Antibody mutations at an acidic and hydrophobic site on a DUF1364 protein

This site on a DUF1364 domain-containing protein sets glutamates beside hydrophobic side chains, across a helix and its neighbouring loops. A binder has to cover the greasy surface while compensating any carboxylate it takes out of water. The binder here is an antibody Fv. All structures are modelled, so every effect on binding is a prediction rather than a measurement.

Target sequence: MSRLTKLARGRECQVRLPCCNHNVETTVLAHYRLAGTCGIGMKPNDLQGAWACSACHDEIDRRTRIFEPEFVRLAHAEGVLRTIDILIKEAAIKL

Starting design: VH: QITLKESGPTLVKPTQTLTLTCTFSGFPLNALGMGISWIRQPPGKALEWLALIFSSDGRRNNPSLKSRLTVTKDTSKNQVVLTMTNMDPVDTATYYCARFDVRKGLDYWGQGTLVTVSS VL: DIQMTQSPSSLSTSVGDRVTITCRASQGIYNYLAWYQQKPGKAPKLLIYEASKLQSGVASRFSGSGSGTDFTFTISSLQPEDVATYFCQQLIRSPFTFGQGTKLEIK

The predicted pose of the binder on its target:
Amino acid sequence: MSRLTKLARGRECQVRLPCCNHNVETTVLAHYRLAGTCGIGMKPNDLQGAWACSACHDEIDRRTRIFEPEFVRLAHAEGVLRTIDILIKEAAIKL
Amino acid sequence: QITLKESGPTLVKPTQTLTLTCTFSGFPLNALGMGISWIRQPPGKALEWLALIFSSDGRRNNPSLKSRLTVTKDTSKNQVVLTMTNMDPVDTATYYCARFDVRKGLDYWGQGTLVTVSS
Amino acid sequence: DIQMTQSPSSLSTSVGDRVTITCRASQGIYNYLAWYQQKPGKAPKLLIYEASKLQSGVASRFSGSGSGTDFTFTISSLQPEDVATYFCQQLIRSPFTFGQGTKLEIK
């Protein structure tokens, strides 16, 4: 388990879909898949991930389908950017 | 300045196919969650959402008209095209195209074009 | 499909009055609701998005509230230029249905 995956534990969800449960105990690193940034069948690198609670993670993975898919993709992508910003500000990664 | 404009025939006979073009300017159609939507309004009646094409080329049609609608885009021309088959007098309406944003909805509208379906 | 029901269907009131229009969704839509104004002979104009957020350039007398299934649109002090039909629209998922509209007139 990578350092960045472990750092997601106990953190506030950054995806922030309206279904967010705000339960930090459920937070995982939810990888954002963008064509051209990882090989077929491979995971994106851990910086292409957002801290997501279980409810937002279920929407991202389409296990639940409350919201329009394009909206979920936008929220997930913004969650990635917020997660990166926090990691930089906490010096967990360096520019 | 953001503008959208509908163009196409204003009179169509029953059973014919309607083709409308939305030409837009003042913004690139390239942002995640952005698209162009078609809406119609029969005279004196409510707005009816028809179709949407996203910048990603994702497409959504109103299921009540499902087999009749096709929406396509040509980003090199800043155009979106709606095709609606088997027109009927009940399809007489003002047809609008509008910019769609997944969070805001329809934030910029064309002026609309009245399409009359009669023999 | 999510049905949107507006109330009332028409309303006649005086300049300066507070106007309230309601919109009800057949299923929960969280705060994913927009309000539009359509003046006679014109295209609709976005006033409010995400149930309560005012679109840029829209007068502050317009406001919205609600979440889930019940939503309210308010004009705090009606002006003559507010004569229009008002529509709500849900934006949670396609088909992105509209309410049937509320026609607002001045007595």
């Amino acid at each position: 388990m990578s350092r960045l995956t472990k750092l997601a534990r106990g953190r506030e969800c950054q995806v922030r879909l309206p279904c967010c449960n705000h339960n930090v105990e459920t937070t995982v690193l939810a990888h954002y898949r963008l064509a051209g940034t990882c090989g077929i069948g491979m995971k994106p690198n851990d910086l292409q991930g957002a801290w997501a609670c279980s409810a937002c993670h279920d929407e991202i993975d389409r296990r639940t389908r409350i919201f329009e898919p394009e909206f979920v993709r936008l929220a997930h992508a913004e969650g990635v950017l917020r997660t990166i910003d926090i990691l930089i500000k906490e010096a967990a990664i360096k520019l | 300045q953001i503008t959208l404009k509908e163009s196409g025939p204003t009179l169509v006979k029953p059973t014919q196919t309607l083709t409308l073009t939305c030409t837009f300017s003042g913004f690139p159609l390239n942002a995640l969650g952005m698209g162009i939507s078609w809406i119609r309004q029969p005279p004196g009646k409510a707005l009816e959402w028809l179709a949407l094409i996203f910048s990603s080329d994702g497409r959504r049609n109103n299921p009540s008209l499902k087999s009749r609608l096709t929406v396509t885009k040509d980003t090199s021309k800043n155009q979106v095209v709606l095709t609606m088959t088997n027109m009927d007098p009940v399809d007489t309406a003002t047809y609008y195209c509008a910019r769609f944003d997944v969070r805001k909805g329809l934030d910029y509208w064309g002026q609309g074009t009245l399409v009359t379906v009669s023999s | 499909d999510i049905q949107m029901t507006q109330s009332p269907s028409s309303l006649s009131t005086s300049v300066g009055d507070r106007v309230t229009i309601t919109c009800r969704a057949s299923q929960g839509i969280y705060n994913y609701l927009a309000w539009y104004q359509q003046k006679p002979g014109k295209a609709p104009k976005l006033l409010i998005y995400e149930a309560s957020k005012l679109q840029s350039g829209v007068a502050s007398r317009f406001s919205g509230s609600g979440s889930g299934t019940d939503f309210t649109f308010t004009i705090s002090s009606l002006q003559p230029e507010d004569v229009a039909t008002y529509f709500c629209q849900q934006l949670i998922r396609s088909p992105f249905t509209f309410g049937q509209g509320t026609k607002l007139e001045i007595k």

HC and LC mark the antibody's heavy and light chain residues, numbered sequentially along each chain. Residues with neither label belong to the target. Each step is made on, and compared with, the working design, meaning the best so far.

Step 1. Problem: HC F54Y and HC G58S alter CDR-H2, where the phenylalanine rests against target E70 and the glycine makes no consistent contact. Is this variant predicted to be the better binder? Solution: Yes, predicted far better, and both mutations enter the working design. HC Y54 keeps the E70 contact and adds packing and a hydrogen bond with E68. HC S58 only grazes E70, and LC I92 loses contact with I66. The new hydroxyl is a plausible source of the gain, though the serine may contribute.

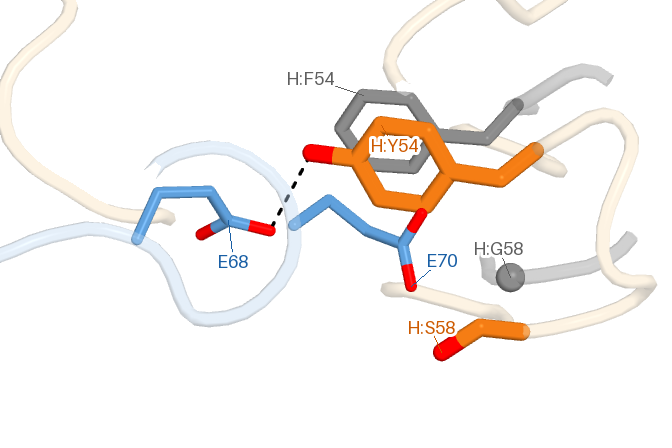
HC F54Y and HC G58S beside target E68 and E70, with old side chains gray, new ones orange and target residues blue. Dashes in these pictures mark polar contacts in a single prediction; only those that persist from model to model count as bonds in the text.

Step 2. Problem: HC Y54R replaces that tyrosine at E68 and E70. HC R103F replaces a CDR-H3 arginine that lies on F71 and L74 and forms a salt bridge with E78. If the budget covers only improvements, does this pair qualify? Solution: It doesn't; predicted binding falls sharply. The model finds no reliable pose. Losing the tyrosine's fit at E68 and the charge facing E78 could both matter.

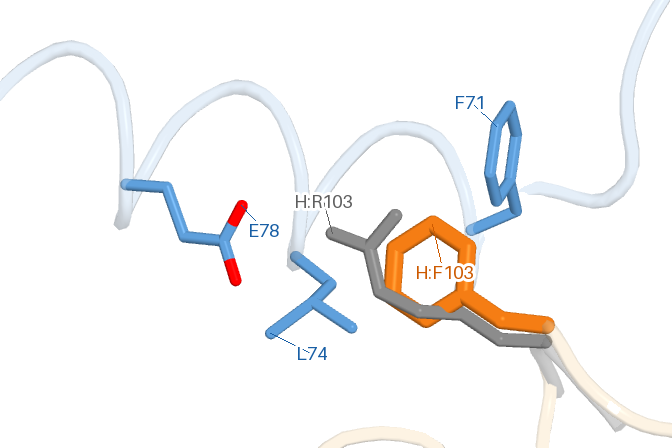
HC R103F with target F71, L74 and E78.

Step 3. Problem: LC Y32D replaces a CDR-L1 ring touching P18, F67 and F71, and LC F96D a CDR-L3 ring touching E68. What do they do to binding? Solution: They are predicted to weaken it greatly. The variant cannot be placed with confidence. Aspartate is probably a poor cover for hydrophobic surface, and near E68 it would bring like charges together.

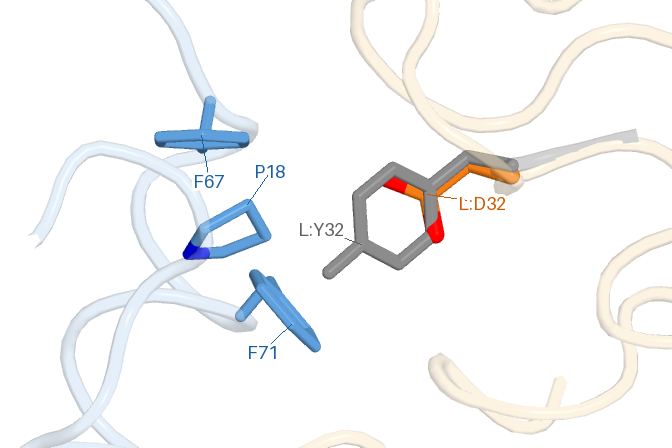
LC Y32D laid onto the working design's pose, with target P18, F67 and F71.

Step 4. Problem: Assume HC L32V and HC R60Y are introduced. The CDR-H1 leucine leans on helix residues R73 and L74, and the CDR-H2 arginine forms a salt bridge with E68. Is binding predicted to drop? Solution: Yes, it is predicted to drop steeply. No dependable pose emerges. Valine has less reach than leucine and tyrosine lacks the positive charge, so either could be responsible.

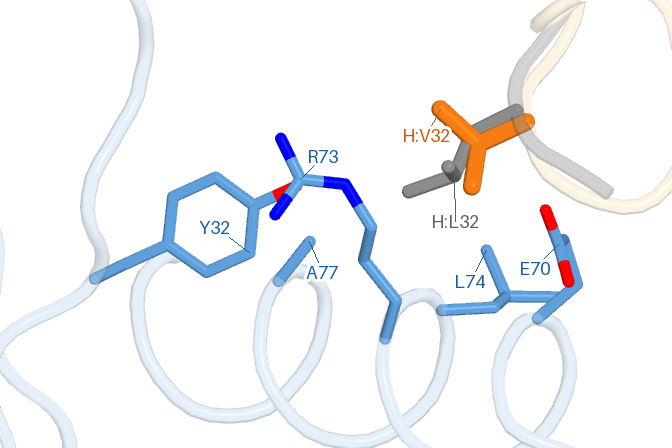
HC L32V with target Y32, E70, R73, L74 and A77.

Step 5. Problem: HC L32I reshapes the leucine at R73 and L74, while HC R103F replaces the arginine spanning F71, L74 and E78. Should we expect a boost? Solution: No, expect a large decline. HC I32 retains only L74. HC F103 still covers F71 and L74, but the salt bridge is gone, which suggests that hydrophobic contact alone is insufficient there. The lost R73 contact may also cost something.

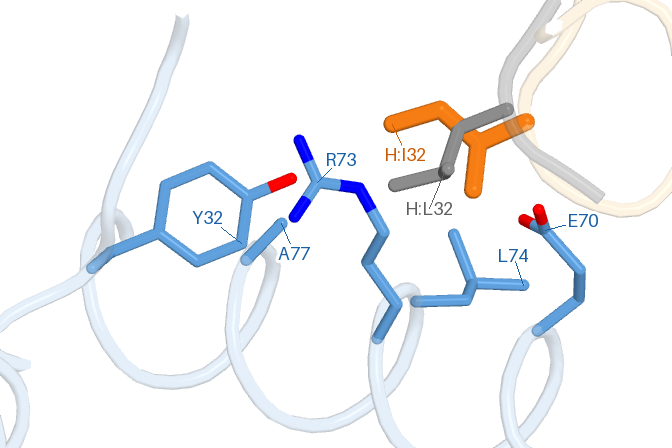
HC L32I with target Y32, E70, R73, L74 and A77.

Step 6. Problem: LC Y32W enlarges the ring at P18, F67 and F71. LC I92W replaces a CDR-L3 isoleucine that touches F67 and shares a backbone-to-backbone hydrogen bond with E68. Is this variant predicted to bind better? Solution: No, predicted far worse. Its placement is uncertain, but two tryptophans may be too bulky to share the space around F67.

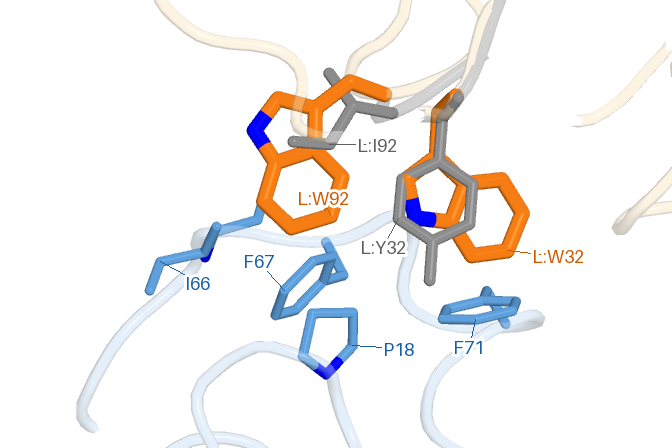
LC I92W and LC Y32W laid onto the working design's pose, with target P18, I66, F67 and F71.

Step 7. Problem: HC L32K replaces the leucine on R73 and L74, and LC I92L the isoleucine at F67 and E68. Does the pair earn a place on a budget reserved for gains? Solution: It doesn't; computed binding goes far down. There is no trustworthy pose to inspect. Lysine may be repelled by R73, and leucine's different branching may fit less well against F67.

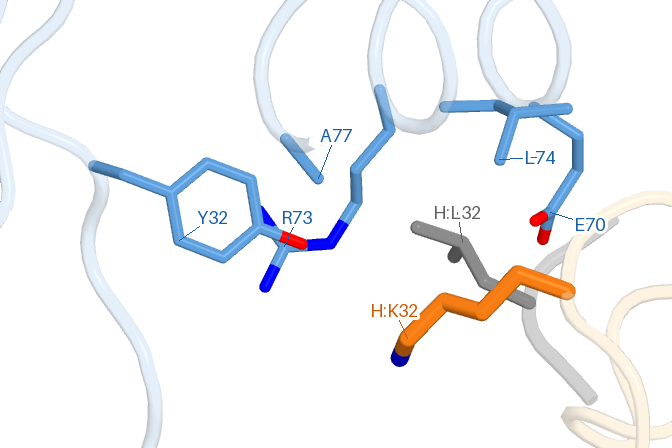
HC L32K with target Y32, E70, R73, L74 and A77.

Step 8. Problem: HC L32I and HC G33I change neighbours in CDR-H1, the leucine contacting R73 and L74 and the glycine just brushing E70. What happens to binding? Solution: It is predicted to weaken. HC I32 now only skims the helix, while HC I33 meets L74. Target E70 loses its hydrogen bond with HC S56 but gains one with HC S58 and a salt bridge with HC R60, and LC I92 regains I66. These mixed changes do not clearly explain the decline, though replacing glycine may strain the loop.

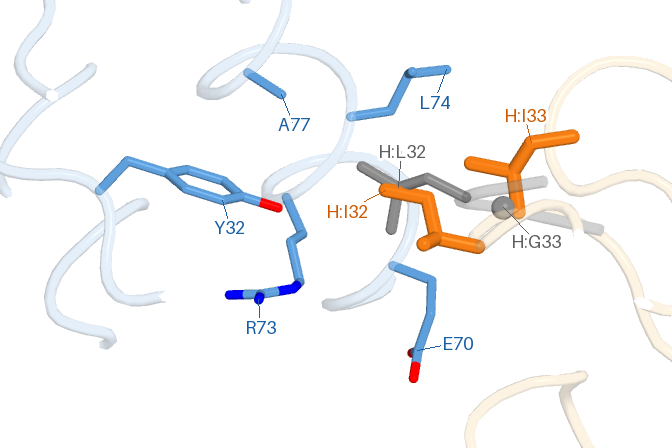
HC L32I and HC G33I with target Y32, E70, R73, L74 and A77.

Step 9. Problem: Suppose HC Y54F removes the hydroxyl bonded to E68, and HC V102P replaces a CDR-H3 valine lying against E68 and F71. Is binding predicted to drop? Solution: Yes, the predicted drop is large. The model settles on no convincing pose. Phenylalanine cannot make the hydrogen bond and proline may distort the loop, but their effects cannot be separated.

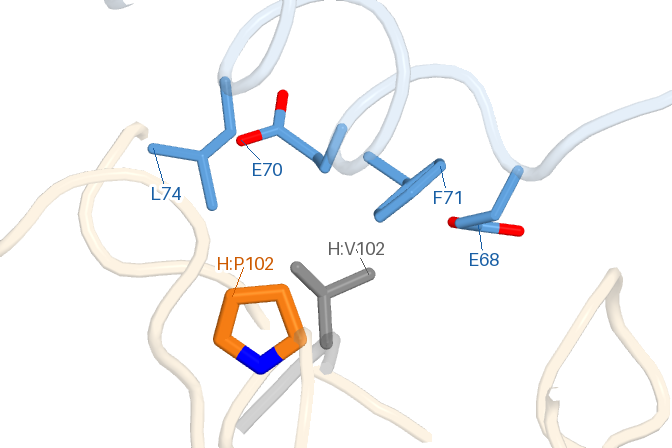
HC V102P laid onto the working design's pose, with target E68, E70, F71 and L74.

Step 10. Problem: LC I92L changes the isoleucine at F67 and E68, and LC F96Y adds a hydroxyl to the ring against E68. Is a boost likely? Solution: No, expect a steep decline. LC L92 keeps both contacts, and LC Y96 retains its packing and adds a hydrogen bond to E68, but the LC S94 backbone loses its bond to that glutamate. This exchange hardly explains so large a loss, and it shows that a new hydrogen bond need not bring a predicted gain.

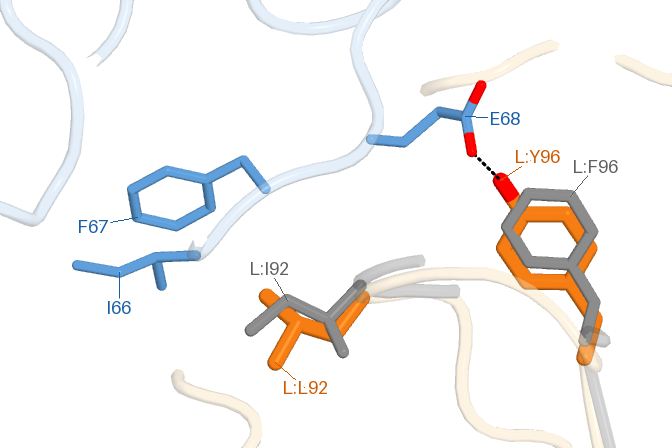
LC I92L and LC F96Y with target I66, F67 and E68.

Step 11. Problem: HC R103K replaces the arginine at F71, L74 and E78, and LC Y32M the tyrosine at P18, F67 and F71. Is this variant predicted to be the better binder? Solution: Yes, predicted better, and both mutations join the working design. HC K103 preserves the packing and the E78 salt bridge. LC M32 gives up P18 but keeps both phenylalanines, and LC I92 recovers I66. Flexible methionine may fit the rings more easily while lysine supplies the charge, though neither can be credited alone.

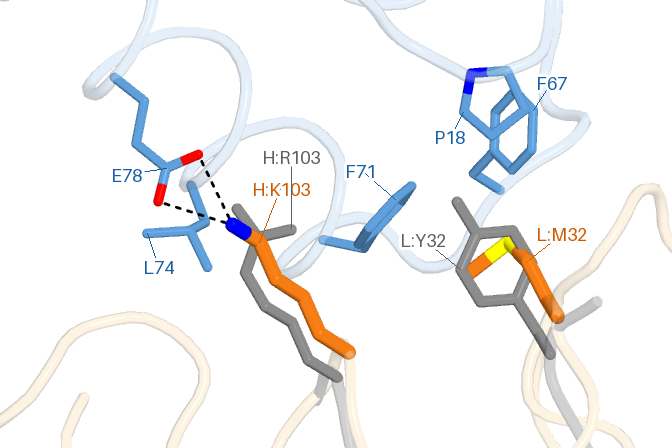
HC R103K and LC Y32M with target P18, F67, F71, L74 and E78.

Step 12. Problem: In CDR-L3, LC R93Q replaces an arginine hydrogen-bonded to the I66 backbone, and LC F96P removes the ring against E68. With funds only for improvements, does this variant qualify? Solution: It doesn't; modelled binding falls a long way. The antibody adopts a different pose, in which neither new residue holds a steady contact. The old side chains probably help position this loop, and proline may also change its shape.

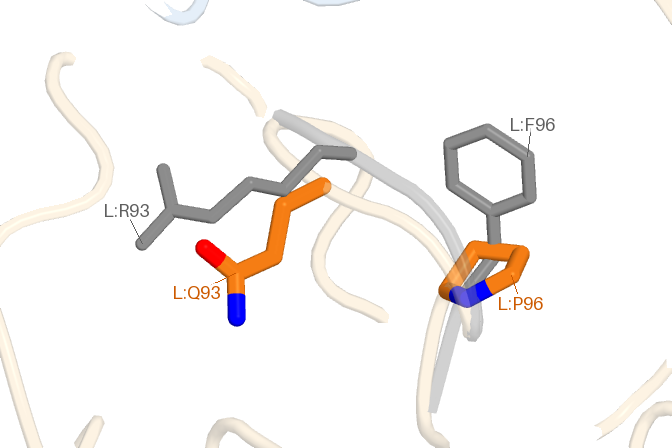
LC R93Q and LC F96P, with the working design laid onto the variant's pose and no target residue near enough to draw.

Step 13. Problem: HC R60Q replaces the salt-bridge partner of E68, and LC R93S the arginine bonded to the I66 backbone. What do they do to binding? Solution: They weaken it severely in the prediction. The pose changes, with HC Q60 hydrogen-bonding to the P18 backbone and LC S93 touching target H22. One or both arginines seem to help set the antibody's orientation.

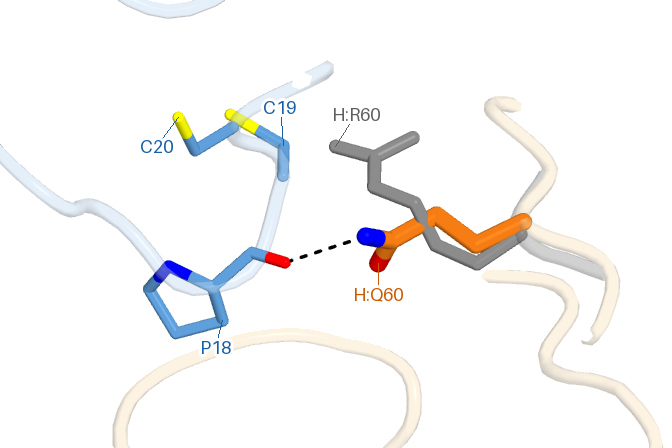
HC R60Q with target P18, C19 and C20, the working design laid onto the variant's pose.

Step 14. Problem: Assume HC R60Y replaces the arginine paired with E68, and LC Y30A the CDR-L1 tyrosine covering P18, C19 and F67. Is binding predicted to drop? Solution: Yes, predicted to drop greatly. HC Y60 scarcely reaches E68 and P69, LC A30 only brushes P18 and F67, and HC Y54 stops packing against E68. The loss likely reflects some combination of a missing charge pair and uncovered hydrophobic surface.

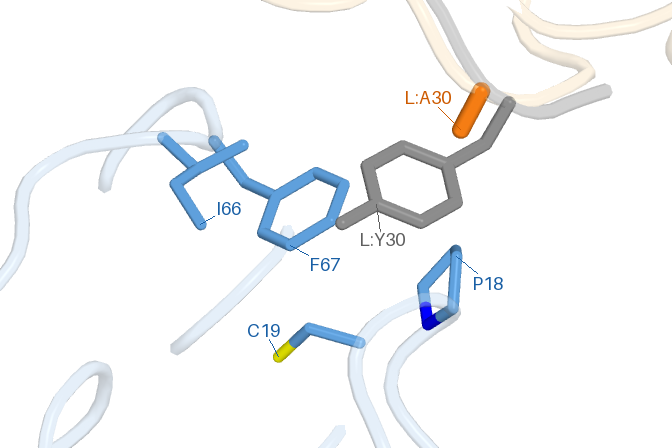
LC Y30A with target P18, C19, I66 and F67.

Step 15. Problem: LC Y30I replaces the same tyrosine on P18, C19 and F67, and LC N31F an asparagine that grazes P18. Should we expect a boost? Solution: No, expect a decline. LC I30 keeps P18 and F67 but misses C19, LC F31 settles against P18, and LC M32 loses F67. A ring one position along apparently does not make up for the tyrosine's coverage.

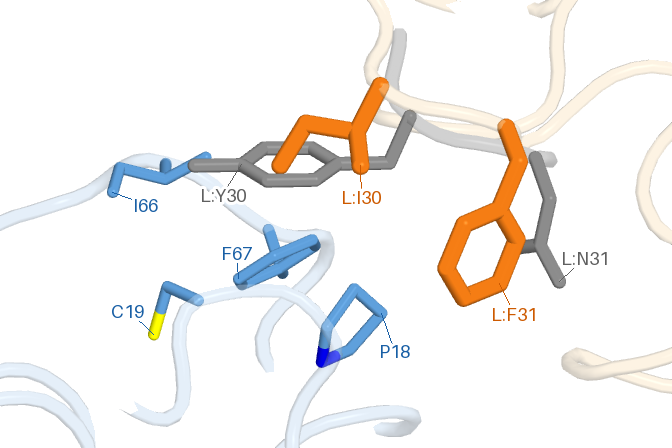
LC Y30I and LC N31F with target P18, C19, I66 and F67.

Step 16. Problem: HC L32D replaces the leucine on R73 and L74, and LC Y30E the tyrosine on P18, C19 and F67. Is this variant predicted to bind better? Solution: No, predicted far worse. Its pose is unresolved. Both mutations put carboxylates at largely nonpolar contacts on an already acidic site, which probably makes burial costly.

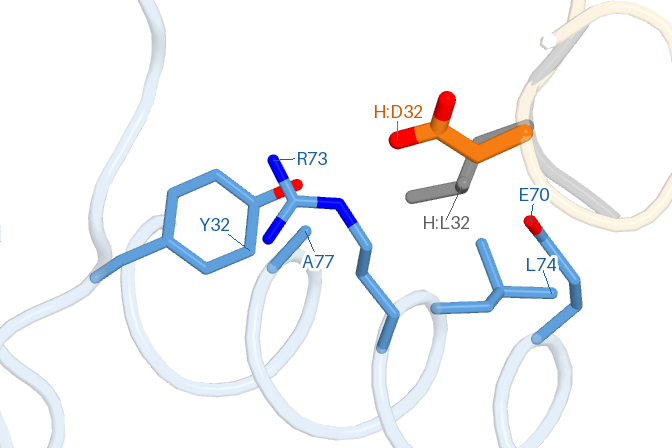
HC L32D laid onto the working design's pose, with target Y32, E70, R73, L74 and A77.

The best design overall comes from step 11. It carries HC F54Y, HC G58S, HC R103K and LC Y32M, has a confidently modelled interface, and is predicted to bind far better than the start.

Final design: VH: QITLKESGPTLVKPTQTLTLTCTFSGFPLNALGMGISWIRQPPGKALEWLALIYSSDSRRNNPSLKSRLTVTKDTSKNQVVLTMTNMDPVDTATYYCARFDVKKGLDYWGQGTLVTVSS VL: DIQMTQSPSSLSTSVGDRVTITCRASQGIYNMLAWYQQKPGKAPKLLIYEASKLQSGVASRFSGSGSGTDFTFTISSLQPEDVATYFCQQLIRSPFTFGQGTKLEIK

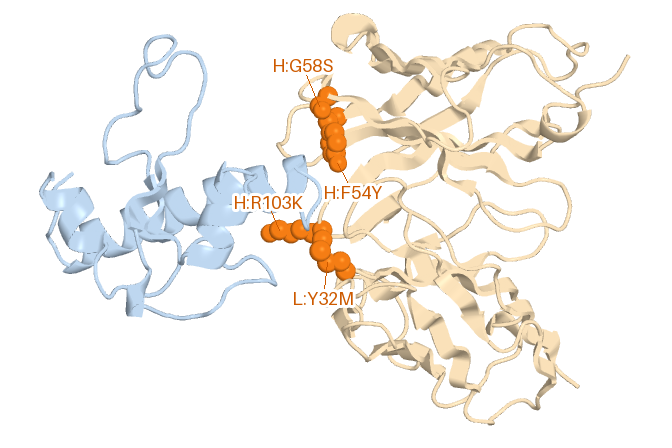
The whole final complex, with the target pale blue, the antibody pale orange and side chains that differ from the start as orange spheres.

The predictions favor a suitable partner for each of three target glutamates. E68 takes a salt bridge from HC R60, a hydrogen bond from HC Y54, a backbone bond from LC I92 and packing from LC F96. E70 takes a hydrogen bond from HC S56. E78 pairs with a long, positive side chain at HC 103, lysine or arginine, whose stem also lies across F71 and L74.

Around these polar contacts, the models favor closely fitted hydrophobic groups: HC L32 on R73 and L74, HC V102 on E70 and F71, the LC Y30 ring over P18, C19 and F67, LC M32 on F67 and F71, and LC I92 on I66 and F67. LC R93 adds a hydrogen bond to the I66 backbone.

Because every step pairs two mutations, preferences at single positions remain inferences. With that caution, the predictions argue against placing carboxylates on the hydrophobic patches, removing the positive charges at HC 60, HC 103 or LC 93, putting proline at HC 102 or LC 96, and crowding F67 with tryptophans. Even swaps between leucine and isoleucine at HC 32 and LC 92 appear only in variants predicted to bind worse.